Researcher: A lone phenylalanine is the only aromatic residue in this helical site on a Pseudomonadaceae FrmR-family DNA-binding transcriptional regulator. The target sequence is: MQTPAQQHQDAMLKRLARIEGQVRGLQAMIRRGEDCEAIAQQFSAARKALDRAYQAMLMCLVEEAMHDTAQDSAETLAKVRAIFTKYT

The starting minibinder is: NEEEAAKKIKELQSKDLKELREEVSKLIKLLMKDIDKPPTSDNPAAYEEDDAKANSLLERIGALLDRSQEREKAFKALAEKEKEKEKKK

Here is the predicted structure of the unmutated complex.
């Protein structure tokens, strides 16, 4: 049985493995001399897939900051805002 | 008095943070649900649609954080007003 932390780790590794495959696919398209527009469309898809993985990590950071609450309310909010601002 | 006002303001700040946590957590769950459902194919159009939805949810989270920061400013201003009233009396 997986813990919630292990589930998050596995989901992130799965996303990154898909992104790695997309990058290898782009390399193959470039080697074959495929049309620039076709490469750009696949490149755009890979970039957005990486954005999704990045956003998942950002949400992990935001949730940790929101629930690590030995701090007063103003300090918690400031920390959450700083994380959100830095990574968006 | 000054102690009573500070205690009430702290209680309001705590309630505000609790409500913010609930609202932000709800939006995070929606965002993660979409992120965890990749397209069944590598069709670029499917990624474009998911990108717009994810960005909309991020904007909503940011808006919630912005509004909460404005409320913190209001709480600070209220605390300063109460200090000025006590000094004049």
């Amino acid at each position: 049985m997986q813990t919630p932390a292990q589930q998050h780790q596995d989901a992130m590794l799965k996303r990154l493995a898909r992104i790695e495959g997309q990058v290898r696919g782009l390399q193959a398209m470039i080697r074959r001399g495929e049309d620039c527009e076709a490469i750009a469309q696949q490149f755009s898809a890979a970039r957005k897939a990486l954005d999704r993985a990045y956003q998942a990590m950002l949400m992990c950071l935001v949730e940790e900051a929101m629930h690590d609450t030995a701090q007063d309310s103003a300090e918690t909010l400031a920390k959450v805002r700083a994380i959100f601002t830095k990574y968006t | 008095n000054e102690e009573e006002a500070a205690k009430k303001i702290k209680e309001l700040q705590s309630k505000d943070l609790k409500e913010l946590r609930e609202e932000v957590s709800k939006l995070i769950k929606l965002l993660m649900k979409d992120i965890d459902k990749p397209p069944t194919s590598d069709n670029p159009a499917a990624y474009e649609e998911d990108d717009a939805k994810a960005n909309s949810l991020l904007e909503r989270i940011g808006a919630l954080l912005d509004r909460s920061q404005e409320r913190e400013k209001a709480f600070k201003a209220l605390a300063e007003k109460e200090k000025e009233k006590e000094k004049k009396k």

Modeller: All structures and outcomes here are computed, not measured. That phenylalanine, the target's Phe84, lies near its Met59, Met66, Leu77 and Val80. The binder's two helices cover this nonpolar patch and reach the target's Arg15, Lys48, Arg52 and Arg81. Each variant is compared with the parent, the best design so far.

Researcher: Would p.Arg21Leu/p.Asp50Glu/p.Leu65Gln help or hurt the interaction?

Modeller: Hurt, badly, in the prediction. In the parent, Arg21 hydrogen-bonds to the backbone of target Met66, Asp50 grazes target Arg52, and Leu65 rests against target Val80 and Phe84. The variant has no reliable placement. Polar glutamine plausibly suits that greasy patch poorly, but its effect isn't isolated.

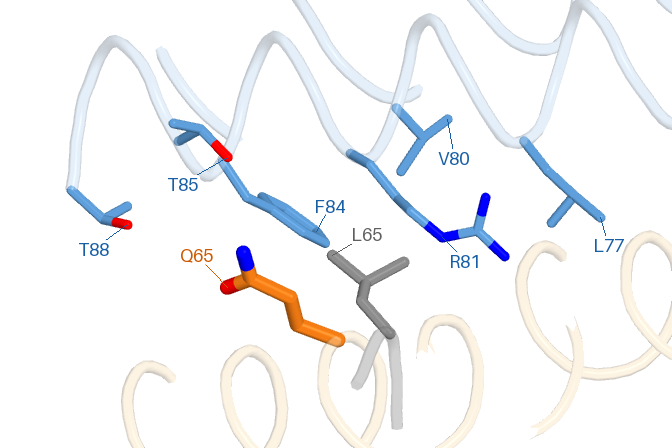
p.Leu65Gln near target Val80 and Phe84, with the old side chain gray, the new one orange and target residues blue. Only one of the repeated predictions is pictured each time, with dashes for its possible hydrogen bonds; a bond that most other predictions lack is treated as absent in the text.

Researcher: Does p.Leu20Lys/p.Ile35Phe help or hurt?

Modeller: It is predicted to help, and becomes the parent. Position 20 leaves target Met66 and only brushes Leu77. Phe35 keeps isoleucine's contacts with target Arg15, Arg52 and Ala56, loses Gln55, and adds Ala11 and Met12. The ring's wider reach may contribute, though either substitution could be responsible.

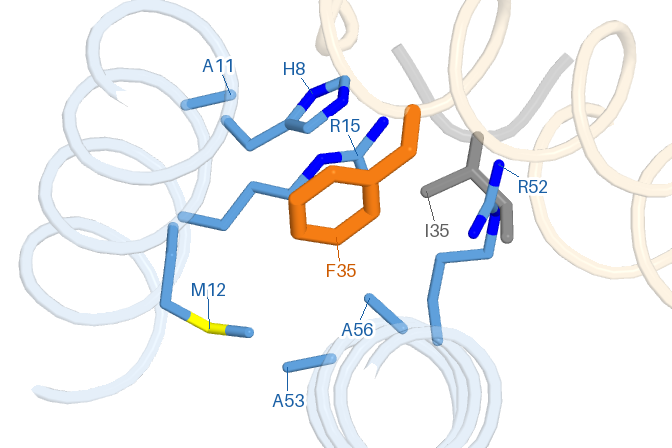
p.Ile35Phe among target Ala11, Met12, Arg15, Arg52 and Ala56.

Researcher: Explain whether p.Leu17Ile/p.Ser41Asn gains or loses affinity.

Modeller: It loses much of its predicted affinity. The parent's Leu17 touches target Ala74, and its loop residue Ser41 skims target Arg18. The variant cannot be placed with confidence, and such light contacts don't explain so large a loss.

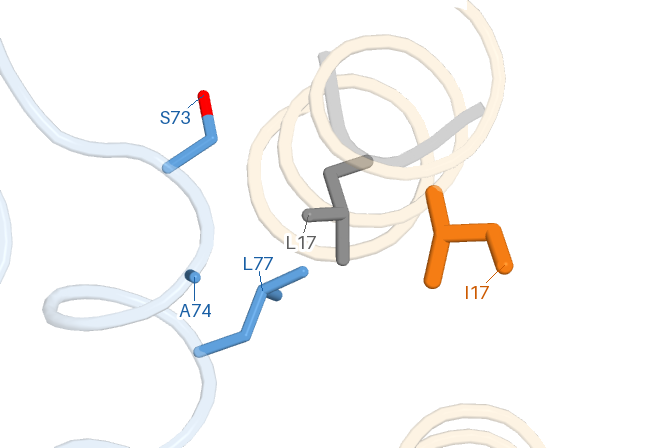
p.Leu17Ile, overlaid on the parent's placement, near target Ser73, Ala74 and Leu77.

Researcher: Does p.Lys20Leu/p.Arg21Lys/p.Gln69Glu undermine what the parent does well?

Modeller: No, it builds on it in the model, and is carried forward. The binder shifts, bringing its Gln13 and Asp16 onto target Leu77. Restored Leu20 meets target Met66 and Val80, a natural nonpolar match. Lys21 lies against target Met66 without arginine's backbone hydrogen bonds. Glu69, like glutamine, touches target Arg81, now with a complementary charge. The credit can't be divided.

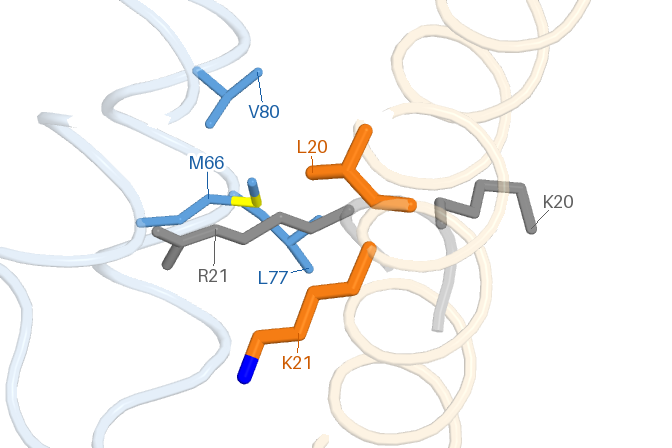
p.Arg21Lys and p.Lys20Leu near target Met66, Leu77 and Val80, with the old binder overlaid on the new placement.

Researcher: Would p.Asp34Glu strengthen or weaken the interaction?

Modeller: The prediction is weaker binding. Asp34 forms a salt bridge with target Arg15 and touches Arg52, while Glu34 finds no lasting partner. The binder moves, and its Gln13 and Asp16 leave target Leu77. The charge is unchanged, so the shorter side chain probably fits that bridge better.

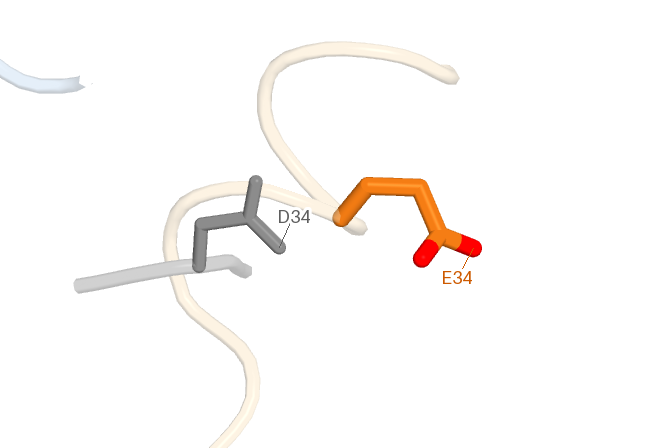
p.Asp34Glu, with the old binder overlaid on the new placement and no target residue close enough to draw.

Researcher: Does p.Leu27Gln/p.Asp34Glu/p.Leu58Met help or hurt?

Modeller: It hurts the computed binding severely. Gln27 gives up leucine's contact with target Met59, and Glu34 again lacks the bridge. Binder Met58 keeps target Phe84 but trades Gln55 for Met59, and the binder shifts. Losing a nonpolar contact along with the bridge may explain the larger drop.

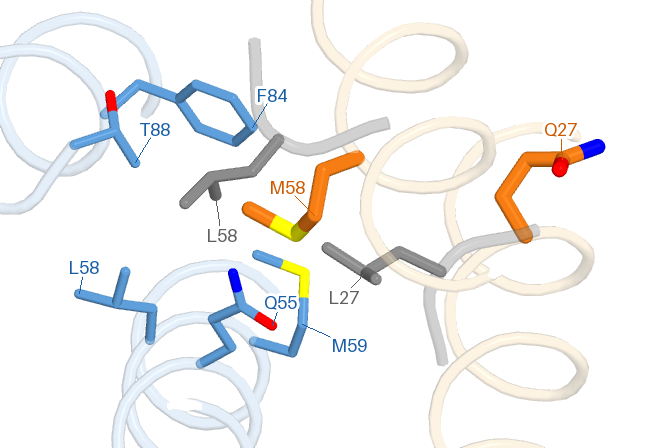
p.Leu58Met and p.Leu27Gln near target Gln55, Met59 and Phe84.

Researcher: Does p.Ser14Arg gain or lose affinity?

Modeller: Neither; predicted affinity is conserved, and the parent stays. Serine and arginine both only graze target Ser73, so this edge position seems to offer a longer, charged side chain little to hold.

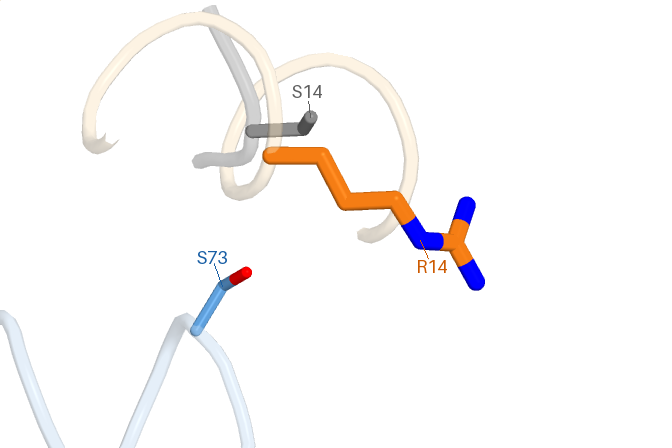
p.Ser14Arg beside target Ser73.

Researcher: Does p.Ser14Arg/p.Asp34Glu undermine the parent?

Modeller: No, it keeps pace in the prediction, without replacing it. Arg14 still skims target Ser73, and Glu34 again loses target Arg15. Elsewhere, binder Lys10 pairs with target Asp72 and binder Ser68 hydrogen-bonds to target Arg81. These may compensate, so the bridge from position 34 looks useful but dispensable.

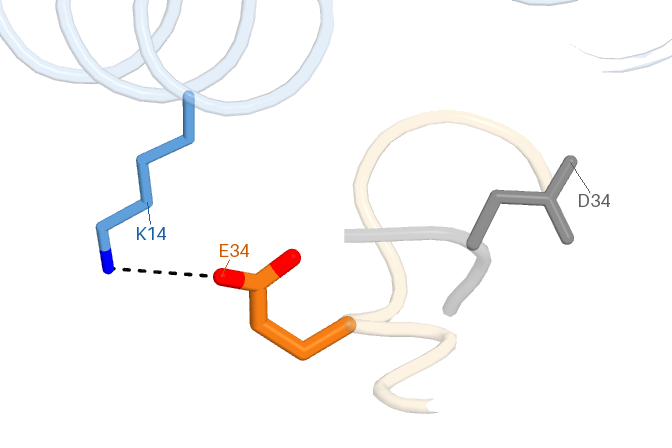
p.Asp34Glu near target Lys14, with the old binder overlaid on the new placement.

Researcher: Would p.Leu31Val/p.Ala54Lys/p.Leu58Phe help or hurt?

Modeller: Hurt, by a wide predicted margin. Leu31 sits against target Arg52, Gln55 and Ala56, with a backbone hydrogen bond to Arg15; shorter valine hardly reaches Gln55. Position 54 exchanges target Arg52 for Gln55 and a salt bridge to target Asp51. Binder Phe58 gains target Leu58, Met59 and Thr88 but loses Phe84. The binder shifts, perhaps because the new contacts cannot replace the leucines' fit.

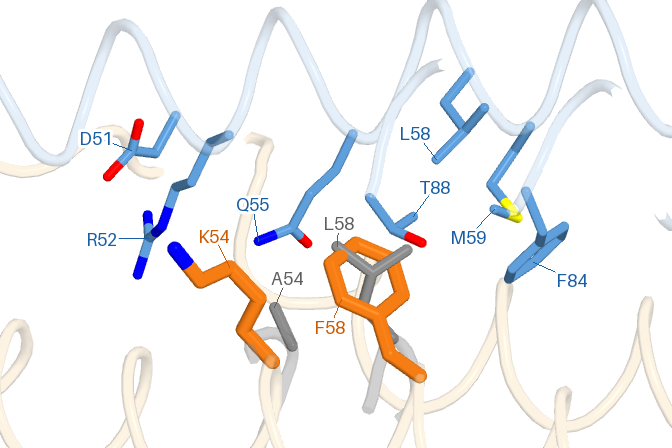
p.Leu58Phe and p.Ala54Lys near target Asp51, Arg52, Gln55, Met59 and Phe84.

Researcher: Does p.Leu17His/p.Lys21Trp/p.Leu58Trp help or hurt?

Modeller: It hurts greatly, as modelled. Position 17 moves from target Ser73 and Thr76 to Ala74 and Leu77. Trp21 spreads beyond target Met66 to Leu77 and Val80, while Trp58 keeps target Gln55 and Phe84 and adds neighbours including Met59. Yet the binder is displaced, and its Gln13 and Asp16 lose their hold. The rings may be too bulky for the parent's arrangement.

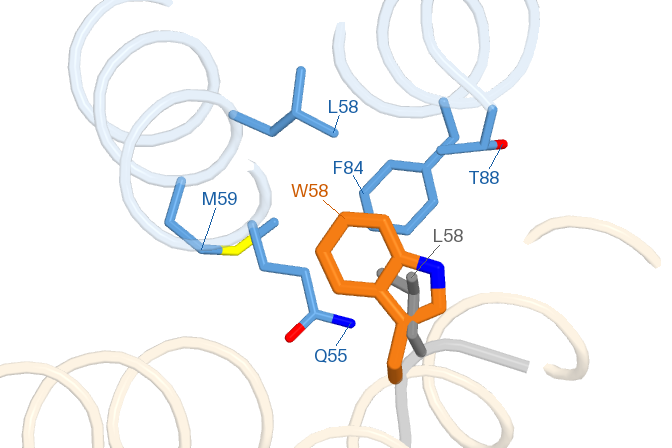
p.Leu58Trp among target Gln55, Leu58, Met59, Phe84 and Thr88.

Researcher: Explain whether p.Phe35Ile gains or loses affinity.

Modeller: It gains predicted affinity and becomes the parent. Phe35 by now touches only target Ala11, whereas isoleucine also meets Lys14 and Arg15. Binder Glu48 gains a salt bridge to target Lys48, and binder Ile61 reaches target Met59. Since the binder's earlier shift, a compact branched side chain seems to nestle better against those long basic residues.

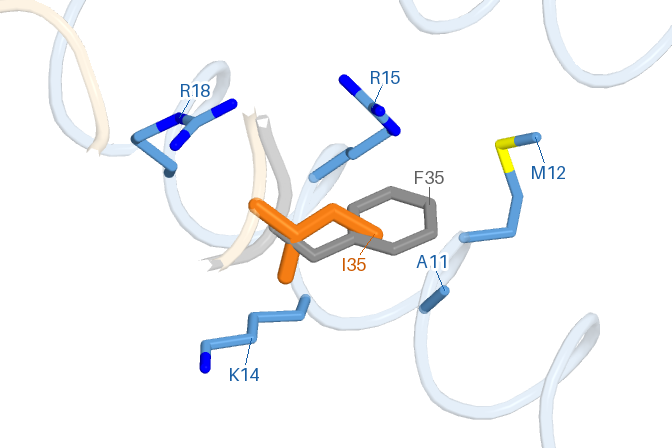
p.Phe35Ile near target Ala11, Lys14 and Arg15.

Researcher: Does p.Gln13Leu/p.Ile35Phe undermine the parent's strengths?

Modeller: Yes, the prediction worsens. Leu13 keeps target Leu77 but loses glutamine's contact with Ala74. Phe35 retreats to target Ala11 alone, and binder Tyr47 leaves target Ala45. Undoing the previous gain could account for this, so leucine's own effect is unclear.

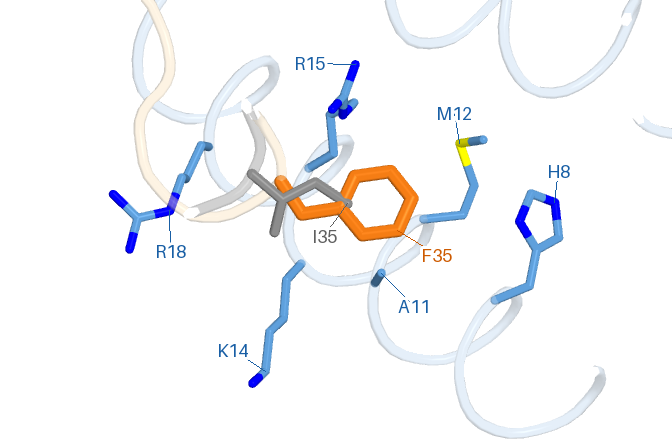
p.Ile35Phe near target Ala11, Lys14 and Arg15.

Researcher: Would p.Leu20Phe/p.Leu31His/p.Pro39Arg help or hurt?

Modeller: It is expected to hurt. Phe20 adds target Val62 and Phe84 to Met66 and Val80. His31 keeps leucine's contacts and adds a hydrogen bond to target Gln55. In the loop, where Pro39 has no steady partner, arginine touches target Ala49 but approaches Arg52. Repulsion there, or crowding by the rings, could outweigh the additions.

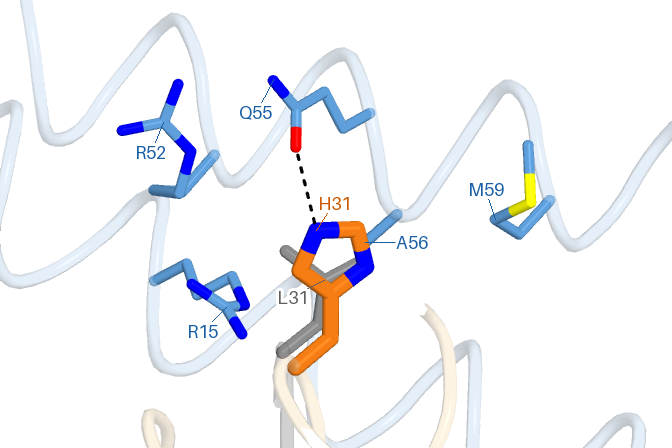
p.Leu31His among target Arg15, Arg52, Gln55 and Ala56.

Researcher: Does p.Leu27Gln/p.Ile35Phe help or hurt?

Modeller: It hurts the modelled binding. This time Gln27 retains target Met59 and hydrogen-bonds to Gln55, while Phe35 keeps target Ala11 and Lys14 but loses Arg15. The new hydrogen bond apparently doesn't offset the ring's poorer fit or the added polarity beside methionine.

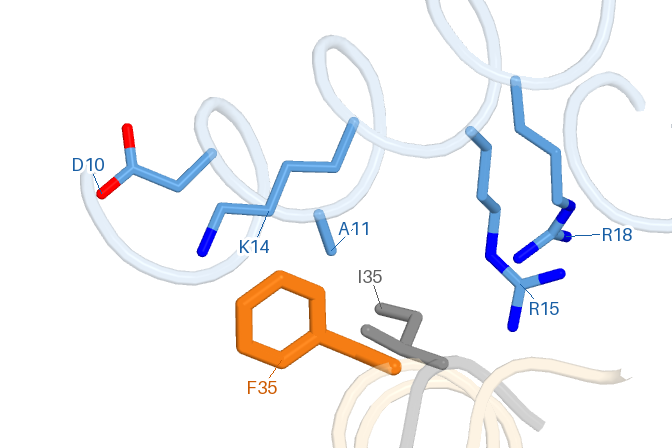
p.Ile35Phe beside target Asp10, Ala11, Lys14 and Arg15.

Researcher: Does p.Ile35Phe/p.Leu58Met gain or lose affinity?

Modeller: Neither; computed affinity is about level, and the parent stands. Phe35 holds target Ala11 and Arg15 but drops Lys14. Binder Met58 keeps leucine's contact with target Phe84 and adds target Gln55 and Leu58. Flexible methionine may make up for the phenylalanine, though it never appears alone.

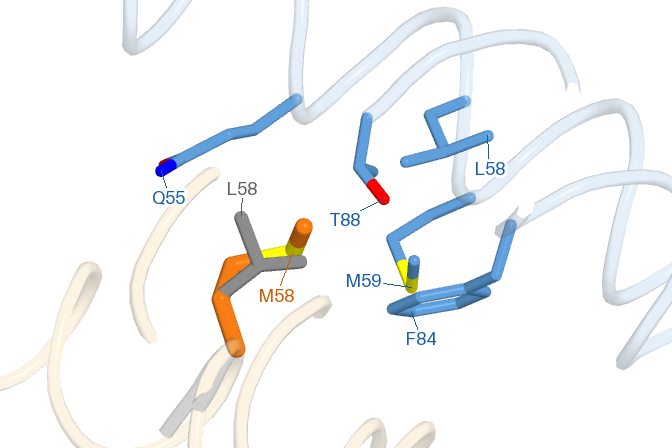
p.Leu58Met near target Gln55, Leu58 and Phe84.

Researcher: Does p.Leu27Lys/p.Leu31Lys/p.Asp51Asn undermine the parent?

Modeller: Yes, drastically, by prediction. No dependable complex emerges. In the parent, Leu27 covers target Met59 and Leu31 lies against target Arg52. Binder Asp51 forms a salt bridge with that arginine, despite the target's own Asp51 nearby. Adding lysines and removing an acid beside a basic surface is plausibly repulsive, and sacrifices nonpolar contact too.

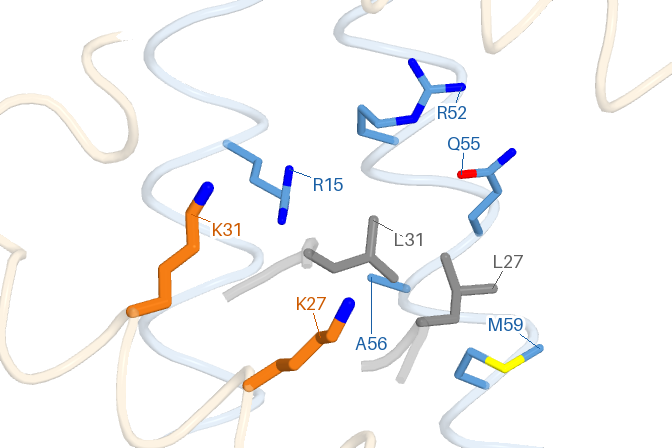
p.Leu31Lys and p.Leu27Lys, overlaid on the parent's placement, near target Arg15, Arg52 and Met59.

Researcher: Which design comes out best overall?

Modeller: The parent produced by p.Phe35Ile: NEEEAAKKIKELQSKDLKELKEEVSKLIKLLMKDIDKPPTSDNPAAYEEDDAKANSLLERIGALLDRSEEREKAFKALAEKEKEKEKKK

Its interface is confidently modelled, and its predicted binding is far better than the start's. Positions 20 and 35 have returned to their original residues, so the net change is just p.Arg21Lys/p.Gln69Glu, whose separate contributions are unknown.

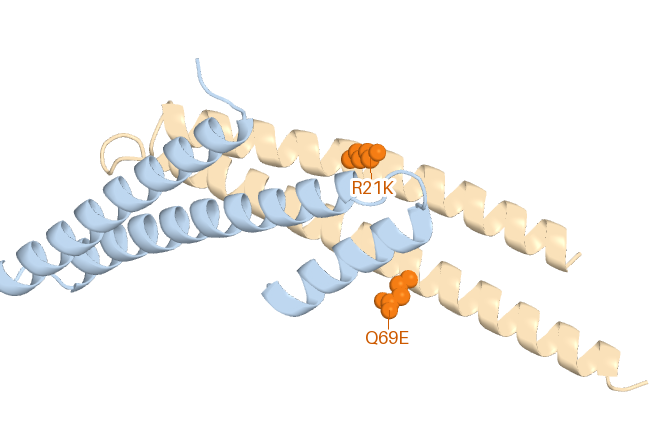
The whole final complex, with the target pale blue, the binder pale orange and side chains that differ from the start as orange spheres.

Researcher: What does this target want from a binder?

Modeller: The predictions favor aliphatic side chains over its nonpolar patch: binder Leu20 against target Met66 and Val80, Leu27 and Ile28 against Met59, and Leu58, Ile61 and Leu65 around Phe84. Toward the target's basic end, they favor binder Leu31 against Arg52 and, in the final arrangement, Ile35 against Lys14 and Arg15.

They also favor acids facing the target's positive charges: binder Asp34 at Arg15, Glu48 at Lys48, Asp51 at Arg52, and Glu69 and Glu72 at Arg81. Binder Lys21 lies along target Met66, and position 14 tolerates arginine.

They argue against polar replacements at binder positions 27, 31 and 65, large rings at 21 and 58, and added positive charge near target Arg52, although those warnings all come from combined substitutions. Extra contacts alone do not ensure better predicted binding, and several losing variants pull binder Gln13 and Asp16 away from target Leu77.